The target is a cation transporter from an unclassified Pseudoclavibacter, possibly a single domain of it: MPMTSANTAPSRLRLILHVPDGLPEAAEVQRLRSAVDSLPGVSAAQVRTGHMQLDGTPVVTVDYSSVGPATPVDSLTGILAAIRSILDDRVESISVDQDPAK

The starting binder is a nanobody, numbered sequentially along its chain: QVQLQESGGGLVQAGGSLRLSCAASERTRSIWIMGWFRQAPGREREFLAQINWRDGSTYYAESVKDRTTISRDNAKNTVYLEMNNLNADDTGIYFCAASKINIPLTTPLVDYWGQGTQVTVSS

In silico complex, binder last:
Amino acid sequence: MPMTSANTAPSRLRLILHVPDGLPEAAEVQRLRSAVDSLPGVSAAQVRTGHMQLDGTPVVTVDYSSVGPATPVDSLTGILAAIRSILDDRVESISVDQDPAK
Amino acid sequence: QVQLQESGGGLVQAGGSLRLSCAASERTRSIWIMGWFRQAPGREREFLAQINWRDGSTYYAESVKDRTTISRDNAKNTVYLEMNNLNADDTGIYFCAASKINIPLTTPLVDYWGQGTQVTVSS
């Protein structure tokens, strides 16, 4: 249980996966989306590719919401396992946006 | 691959203080958060403190926040834990932890663990 969630838990998370060695193949992106979307408690999963605005670093974003009594944080371990399974060591680091706009 | 090495453990008198160090092997650009856990005999690993490696912000377990300080030296890739007013309940193995994701540490989110350093508080 994270201590920094003292007031409100987020309803949606965006994970920004830094993949400096290059964007994954479209098939890998689709496999990741399917894996995340199949996790218990996960809804509205979207996986996109792009580049960081400041430095052009290739990124994969994983956006998702929770269903039922779960919060998006409850699913995080499973989502990270899916990321590791499909993208392996290509992910350098992950930044997290809580309740991303739009 | 980041390797973490703790140092500074050992025997401490009750009422005394500990100062632990954790050095990361090489470049830590992949690391968002470093922190400390401990494990008393027969108990689960317990979160103590963390520092966001990139912005320096800190976060402490409520049970120890009044006597604990976490700090960093970015040039040495090192994080420190200082804890004062020790008692027997502070005996255990202290682990350095690091994660590649910027969300508060829990055991499943840790990407890299140190080997641990024993701290024993004598009366």
């Amino acid at each position: 249980m994270p201590m920094t969630s003292a007031n409100t838990a987020p309803s949606r998370l965006r994970l920004i996966l830094h993949v400096p060695d290059g964007l994954p193949e479209a098939a890998e992106v689709q496999r990741l989306r399917s894996a995340v979307d199949s996790l218990p408690g996960v809804s509205a999963a979207q996986v996109r590719t792009g580049h960081m605005q400041l430095d052009g670093t290739p990124v994969v974003t994983v956006d998702y919401s929770s269903v039922g009594p779960a919060t998006p944080v409850d699913s995080l371990t499973g989502i990270l396992a899916a990321i590791r399974s499909i993208l392996d060591d290509r992910v350098e680091s992950i930044s997290v946006d809580q309740d991303p706009a739009k | 691959q980041v390797q973490l090495q703790e140092s500074g453990g050992g025997l401490v008198q009750a009422g005394g203080s500990l100062r632990l160090s954790c050095a990361a092997s090489e470049r830590t650009r992949s690391i968002w958060i470093m922190g400390w856990f401990r494990q008393a005999p027969g108990r689960e690993r317990e979160f103590l403190a963390q520092i966001n490696w990139r912005d320096g912000s800190t976060y402490y377990a409520e049970s120890v926040k009044d006597r604990t300080t976490i700090s960093r030296d970015n040039a040495k890739n090192t994080v420190y834990l200082e804890m004062n007013n020790l008692n027997a309940d502070d005996t255990g193995i202290y682990f350095c932890a690091a994660s590649k994701i910027n969300i508060p540490l829990t055991t499943p989110l840790v990407d890299y663990w140190g080997q641990g350093t024993q701290v024993t508080v004598s009366s």

All structures and binding effects described here are predictions from modelled interfaces, not measurements.

The first variant combines Ile101→Phe and Pro108→Ile in CDR3. Ile101 packs against target Leu76, Leu80, Ile94 and Val96, while Pro108 only grazes target Thr77. The pair is predicted to diminish binding sharply, and the starting design remains the current lead. No reliable pose emerges; a phenyl ring may crowd this hydrophobic patch, or losing proline may loosen the loop.

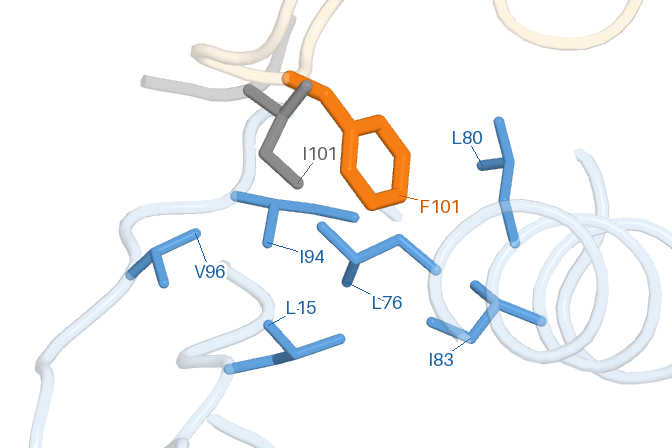
Ile101→Phe near target Leu76, Leu80, Ile94 and Val96, with the old side chain gray, the new one orange and target residues blue. Only one of the repeated predictions is pictured each time, with dashes for its possible hydrogen bonds; some don't hold up in repeat predictions, and the text doesn't count them.

Tyr59→Gln alters a CDR2 residue that brushes target Pro2, and Ile103→Lys a CDR3 residue resting on target Val73 and Leu76. This variant ranks far lower and cannot be placed with confidence. Burying a charge against nonpolar helix residues is a plausible cause.

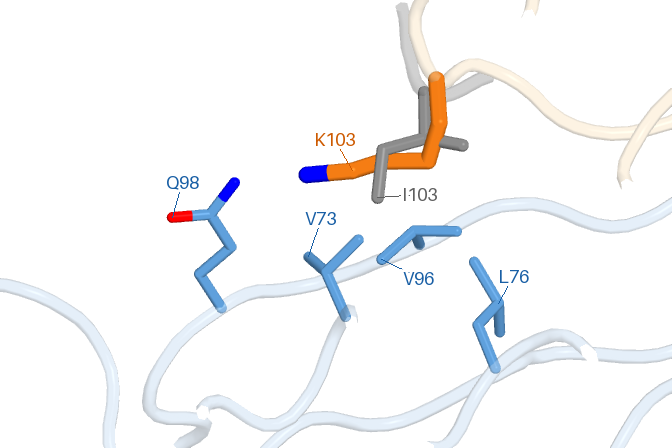
Ile103→Lys beside target Val73, Leu76, Val96 and Gln98.

Tyr59→Asp and Pro104→Ile both face target Pro2, which Tyr59 skims and Pro104, in CDR3, packs against. The predicted effect is negative. Asp59 finds no lasting contact, Ile104 only grazes target Met1 and Met3, and binder Lys100 loses its hydrogen bond to the target Val91 backbone, suggesting a disturbance that spreads along CDR3.

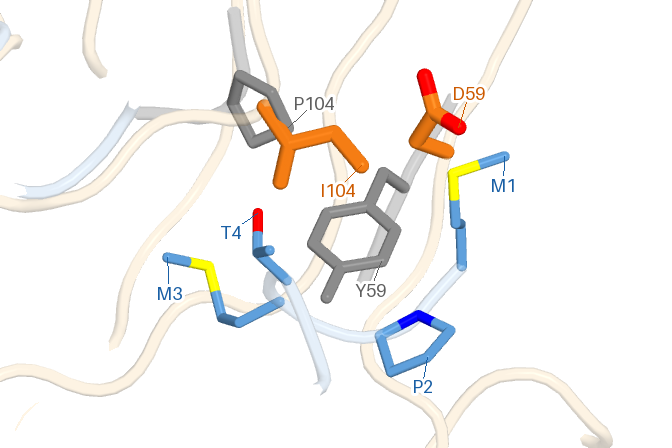
Pro104→Ile and Tyr59→Asp with target Met1, Pro2, Met3 and Thr4.

Trp32→Asp in CDR1 accompanies Tyr59→Gln at the light Pro2 contact. Trp32 lies on target Ile94 and Ser95 and hydrogen-bonds to the Ile94 backbone. The combination is predicted to be strongly deleterious. Its pose is uncertain, perhaps because a small carboxylate cannot cover the target strand as an aromatic ring does.

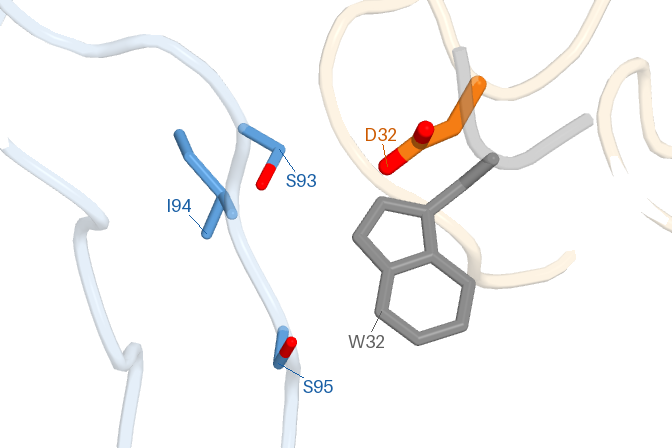
Trp32→Asp next to target Ser93, Ile94 and Ser95.

Trp32→Tyr changes the same strand contact, this time with Asn102→Tyr in CDR3. Asn102 pairs backbone to backbone with target Ile94, packs on Ser95 and Val96, and hydrogen-bonds to the Val96 backbone. The variant ranks much lower, with no dependable pose. A bulky ring at 102 may obstruct the strand pairing, although the two mutations cannot be separated.

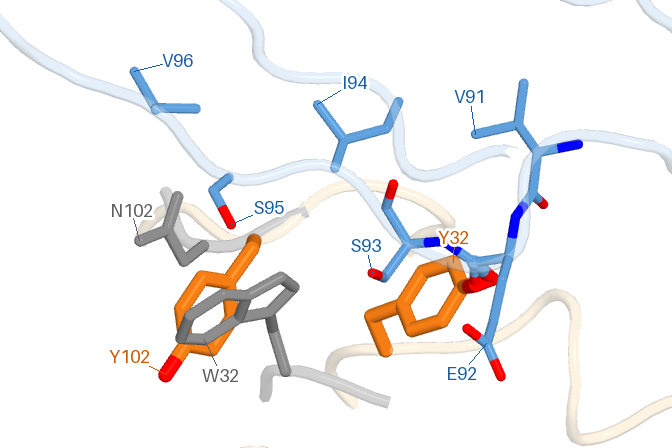
Trp32→Tyr and Asn102→Tyr along target Val91 to Val96.

Arg29→Tyr replaces a CDR1 residue that forms a salt bridge with target Glu92, while Pro104→Ala trims the residue against target Pro2. Together they are predicted to be harmful. Both new side chains still pack on the same partners, so the missing salt bridge is the likeliest explanation.

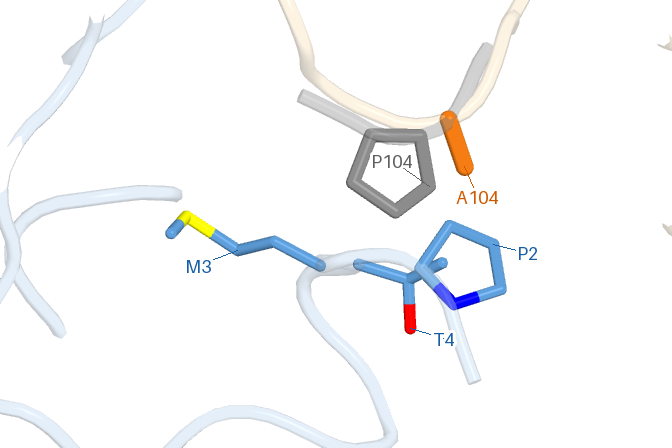
Pro104→Ala near target Pro2, Met3 and Thr4.

Tyr59→Leu, at the faint Pro2 contact, is paired with Asn102→Val, which replaces the residue bonded to target Ile94 and Val96. The predicted effect is strongly negative, and the starting design still leads. No trustworthy pose is found. Valine has no polar side chain, and the shared result with Tyr102 suggests that asparagine suits this strand edge.

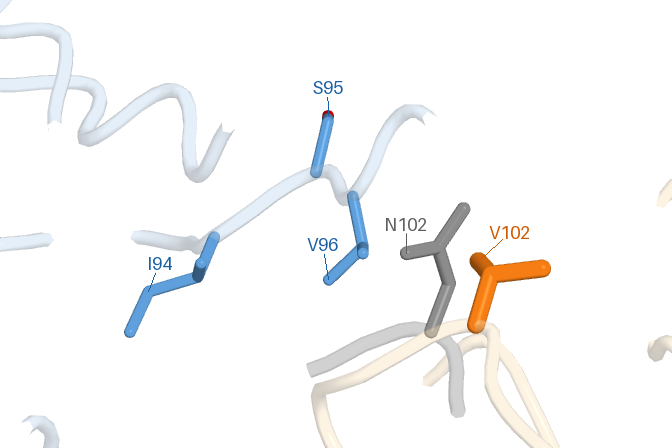
Asn102→Val beside target Ile94, Ser95 and Val96.

Lys100→Arg and Ile103→Phe both lie in CDR3. Lys100 hydrogen-bonds to the target backbone at Val91 and Ile94, and Ile103 contacts target Val73 and Leu76. The pair is predicted to boost binding and becomes the current lead. Arg100 keeps both bonds despite nearing the like charge of target Arg84, while Phe103 extends its packing to target Val96 and Gln98. The ring probably fills the space between helix and strand better, though either mutation could contribute.

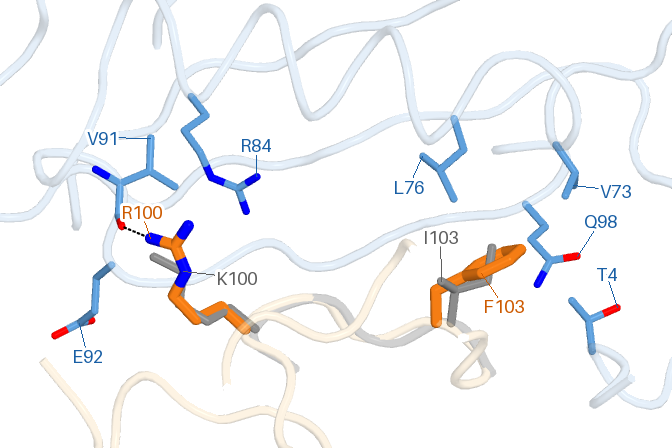
Lys100→Arg and Ile103→Phe among target Val73, Leu76, Arg84, Val91, Glu92 and Gln98.

Trp32→Asn and Tyr59→Trp replace, respectively, a hydrogen-bond partner of the target Ile94 backbone and a residue just reaching target Met3. This variant ranks lower than the current lead. Asn32 only skims target Ser93 and Ile94, and Trp59 makes no stable contact. Binder Arg100 gains a bond to the target Asp88 backbone and Leu109 reaches target Leu80, but these apparently do not offset the lost ring at 32.

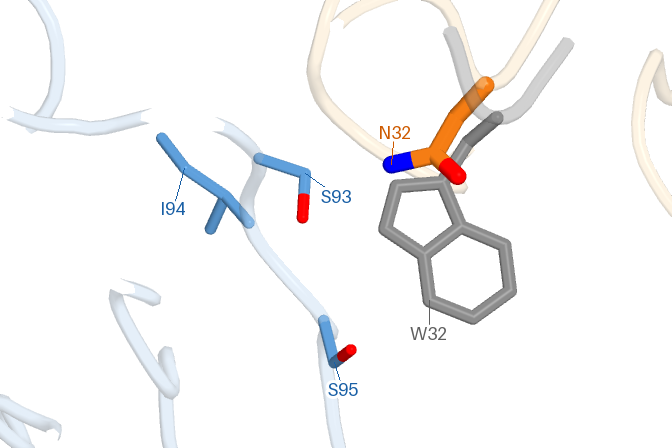
Trp32→Asn near target Ser93, Ile94 and Ser95.

Ser99→Ala changes a CDR3 residue with no steady target contact, and Pro104→Leu one that packs on target Met3 and Thr4. The predicted effect is positive, and both mutations join the current lead. Neither new residue holds a contact with the target, so the interface does not explain the gain; an effect on loop conformation is possible.

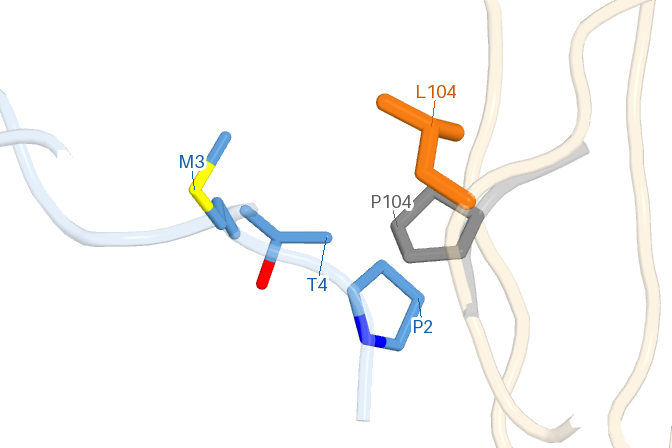
Pro104→Leu with target Pro2, Met3 and Thr4.

In CDR1, Ser30→Arg is combined with Trp32→Tyr. Ser30 rests against target Glu92, while Trp32 covers target Ile94 and Ser95 and bonds to the Ile94 backbone. The variant is predicted to be highly beneficial and takes over as the current lead. Arg30 hydrogen-bonds to the backbones of target Asp89 and Val91 and packs on Asp89 and Glu92; Tyr32 packs on Ile94 and hydrogen-bonds to Ser95. Binder Arg100 also engages target Asp88 and Glu92, although Ile101 loses target Leu80 and Phe103 loses Gln98. Arginine's reach and charge probably suit this acidic loop. Tyrosine is evidently acceptable here, which casts suspicion on Tyr102 in the earlier pairing.

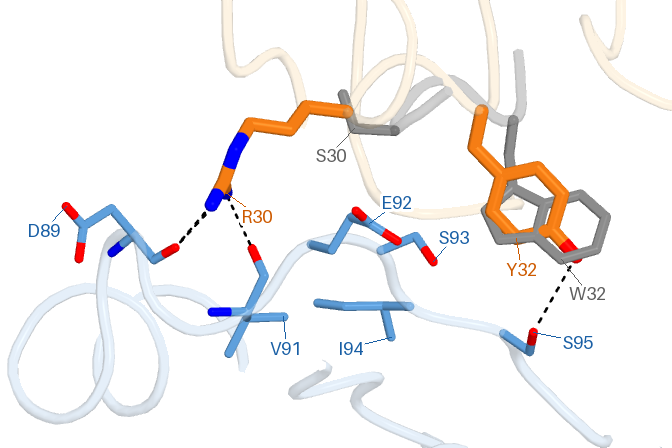
Trp32→Tyr and Ser30→Arg along target Asp89 and Val91 to Ser95.

Arg30→Gly removes the side chain bonded to target Asp89 and Val91, and Leu104→Phe enlarges one that grazes target Pro2. The pair is predicted to diminish binding. Gly30 merely brushes target Glu92 and Ser93, whereas Phe104 packs on Pro2, Met3 and Thr4. Extra contact with the target's N-terminus seems a poor exchange for the arginine's bonds.

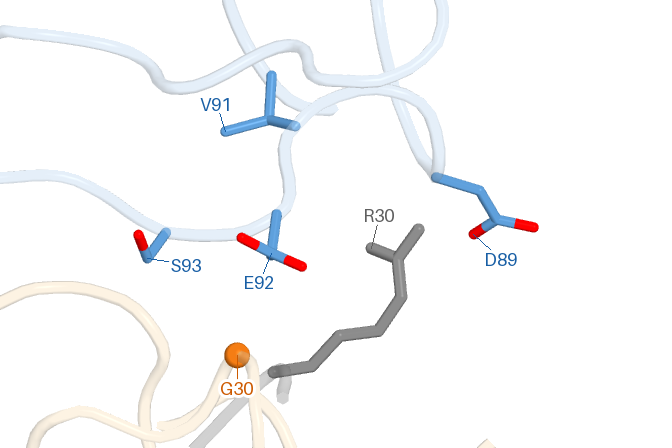
Arg30→Gly beside target Asp89, Val91, Glu92 and Ser93.

Ala99→Ser and Arg100→Lys restore two starting residues. Ala99 has no regular partner, while Arg100 bonds to the target backbone at Asp88, Val91 and Ile94 and packs on Glu92. The double reversion ranks far lower. Lys100 retains most of these contacts but not Asp88, and binder Pro108, Leu109 and Val110 all lose backbone hydrogen bonds to target Arg84. The lead's residues at 99 and 100 may help position that stretch of CDR3.

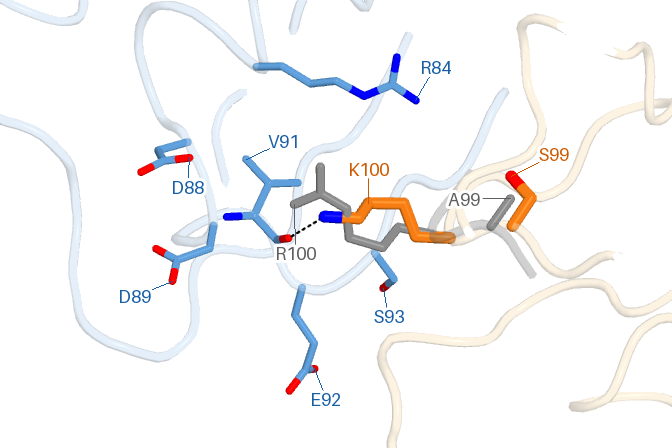
Arg100→Lys and Ala99→Ser with target Arg84, Asp88, Asp89, Val91 and Glu92.

Ile101→Trp and Val110→Trp place large rings in CDR3, where Ile101 sits on target Leu76, Ile94 and Val96 and the Val110 backbone bonds to target Arg84. They are predicted to be very harmful. As with Phe101, no credible pose results, consistent with too little room for an aromatic residue at 101.

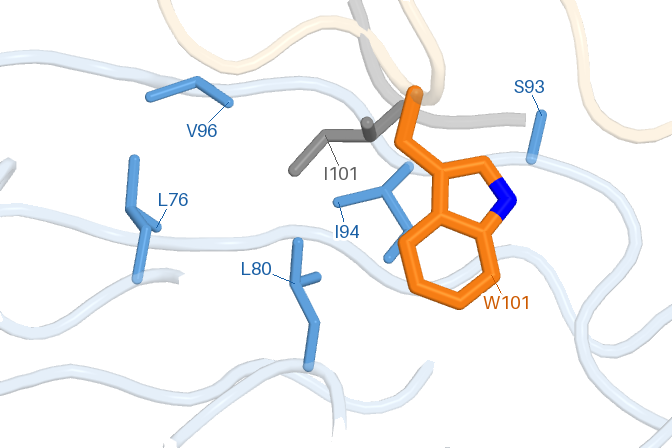
Ile101→Trp among target Leu76, Leu80, Ile94 and Val96.

Leu104→Val shortens the residue skimming target Pro2, and Val110→Arg adds a charge where the binder backbone meets target Arg84. The predicted effect is large and negative. Val104 just touches target Met3 and Thr4, and Arg110 only grazes Arg84. Binder Pro108 loses its Arg84 bond, and Arg54 its bond to target Ser93. Repulsion between Arg110 and Arg84 may be responsible.

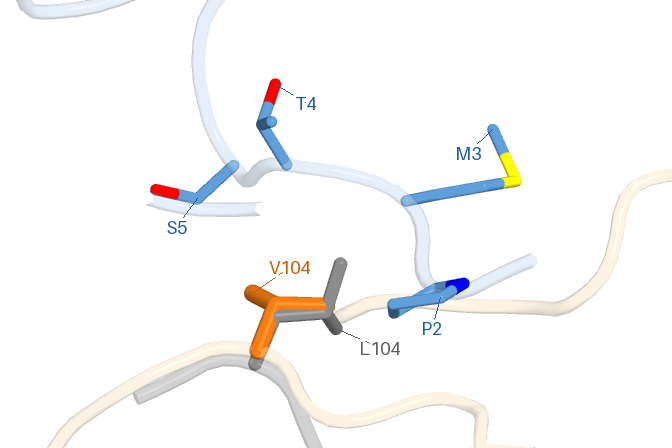
Leu104→Val near target Pro2, Met3, Thr4 and Ser5.

Tyr32→Val and Phe103→Leu each replace an aromatic residue, the first contacting target Ile94 and Ser95, the second target Val73, Leu76 and Val96. The variant ranks well below the current lead, by a wide margin. Val32 only brushes target Ser93, Leu103 packs on Met3 and Leu76, and binder Asn102 loses its backbone pairing with target Ile94. The smaller side chains probably brace the binder less well against the strand.

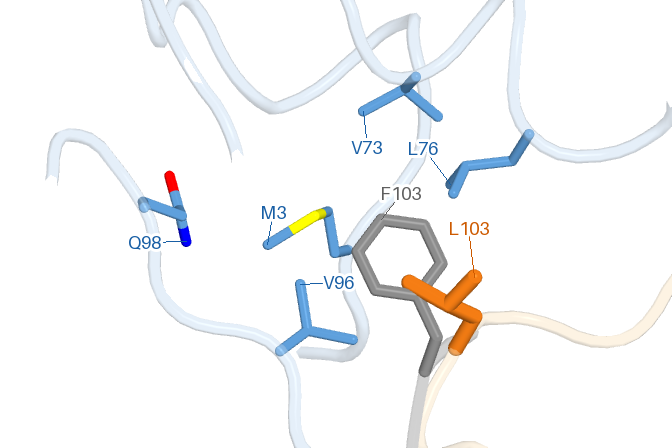
Phe103→Leu with target Met3, Val73, Leu76, Val96 and Gln98.

Tyr59→Arg alters a residue now packed on target Pro2. It comes with Leu109→Ile, at a CDR3 position that packs on target Leu76 and Leu80 and bonds through its backbone to Arg84. The pair is predicted to be markedly deleterious. The pose shifts: Arg59 has no stable partner, Ile109 keeps only the Arg84 bond, and binder Ile101 leaves target Leu76. Isoleucine, branched nearer the backbone, may fit the helix less well than leucine.

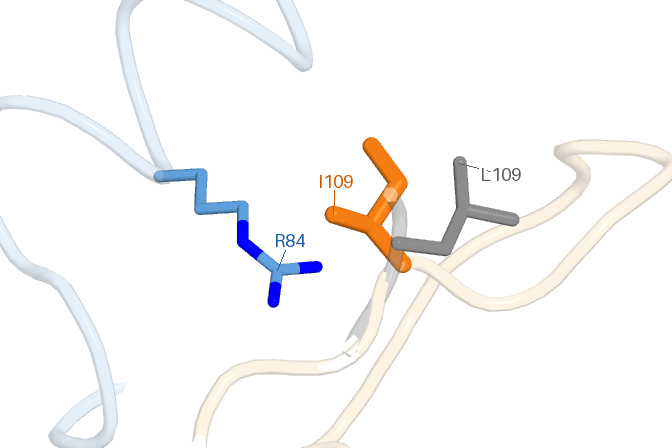
Leu109→Ile near target Arg84, with the old binder superimposed on the new pose.

Tyr32→Gly strips the ring from target Ile94 and Ser95, while Arg100→Lys changes the residue bonded to target Asp88, Val91 and Ile94. This is predicted to diminish binding greatly. Gly32 makes no lasting contact, and Lys100 trades the Asp88 bond for a salt bridge with target Asp89. That charge pair apparently cannot make up for the combined losses.

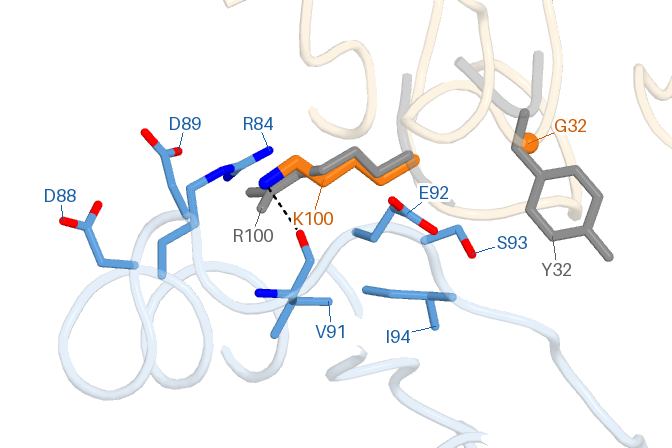
Arg100→Lys and Tyr32→Gly with target Arg84, Asp88, Asp89 and Val91 to Ile94.

Arg30→Met and Arg100→His replace the arginines that bond to the target backbone at Asp88, Asp89 and Val91. The variant ranks far lower. Met30 only packs on target Glu92, His100 bonds to the Glu92 and Ile94 backbones, and binder Pro108 and Leu109 lose their bonds to target Arg84. Neither replacement seems able to match arginine's long reach as a hydrogen-bond donor.

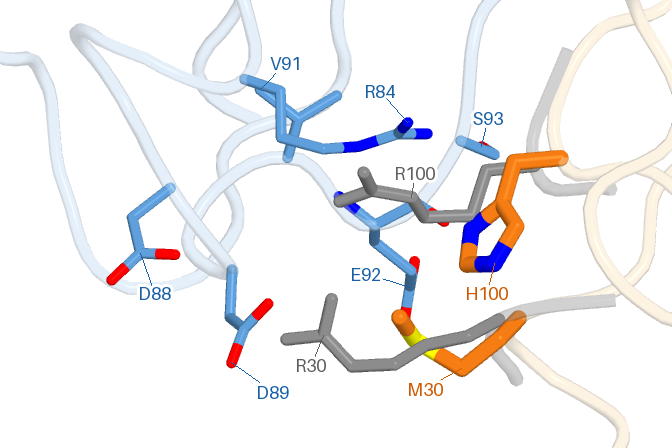
Arg100→His and Arg30→Met with target Arg84, Asp88, Asp89, Val91 and Glu92.

The best design overall carries Ser30→Arg, Trp32→Tyr, Ser99→Ala, Lys100→Arg, Ile103→Phe and Pro104→Leu. It ranks far higher than the start, with a confidently predicted interface: QVQLQESGGGLVQAGGSLRLSCAASERTRRIYIMGWFRQAPGREREFLAQINWRDGSTYYAESVKDRTTISRDNAKNTVYLEMNNLNADDTGIYFCAAARINFLLTTPLVDYWGQGTQVTVSS

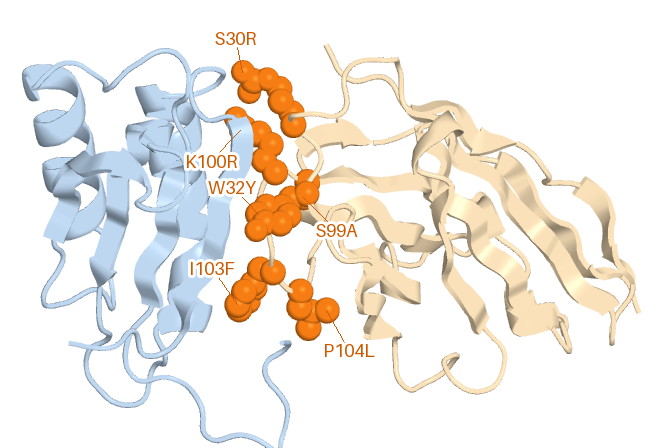
The final complex, with the target pale blue, the binder pale orange and side chains that differ from the start as orange spheres.

The predictions favor a binder that engages the target's acidic loop, its adjoining strand and the neighboring helices together, although every mutation was assessed as part of a pair. Arginines at binder positions 30 and 100 bond to the target backbone at Asp88, Asp89 and Val91, while Arg29 forms a salt bridge with Glu92. Along the strand, an aromatic residue at 32, tyrosine in the best design, covers target Ile94, Asn102 pairs with its backbone, and Arg54 bonds to Ser93. The hydrophobic surface of target Val73, Leu76, Leu80 and Val96 is best served by isoleucine at 101, phenylalanine at 103 and leucine at 109. Target Arg84 bonds to the binder backbone at 108 to 110 and forms a salt bridge with Asp111. Contact with the target's N-terminus is a poor guide to rank. The predictions disfavor aromatic bulk at 101, positive charge at 103 or 110, small residues at 32, and replacing Asn102 or the arginines at 29, 30 and 100.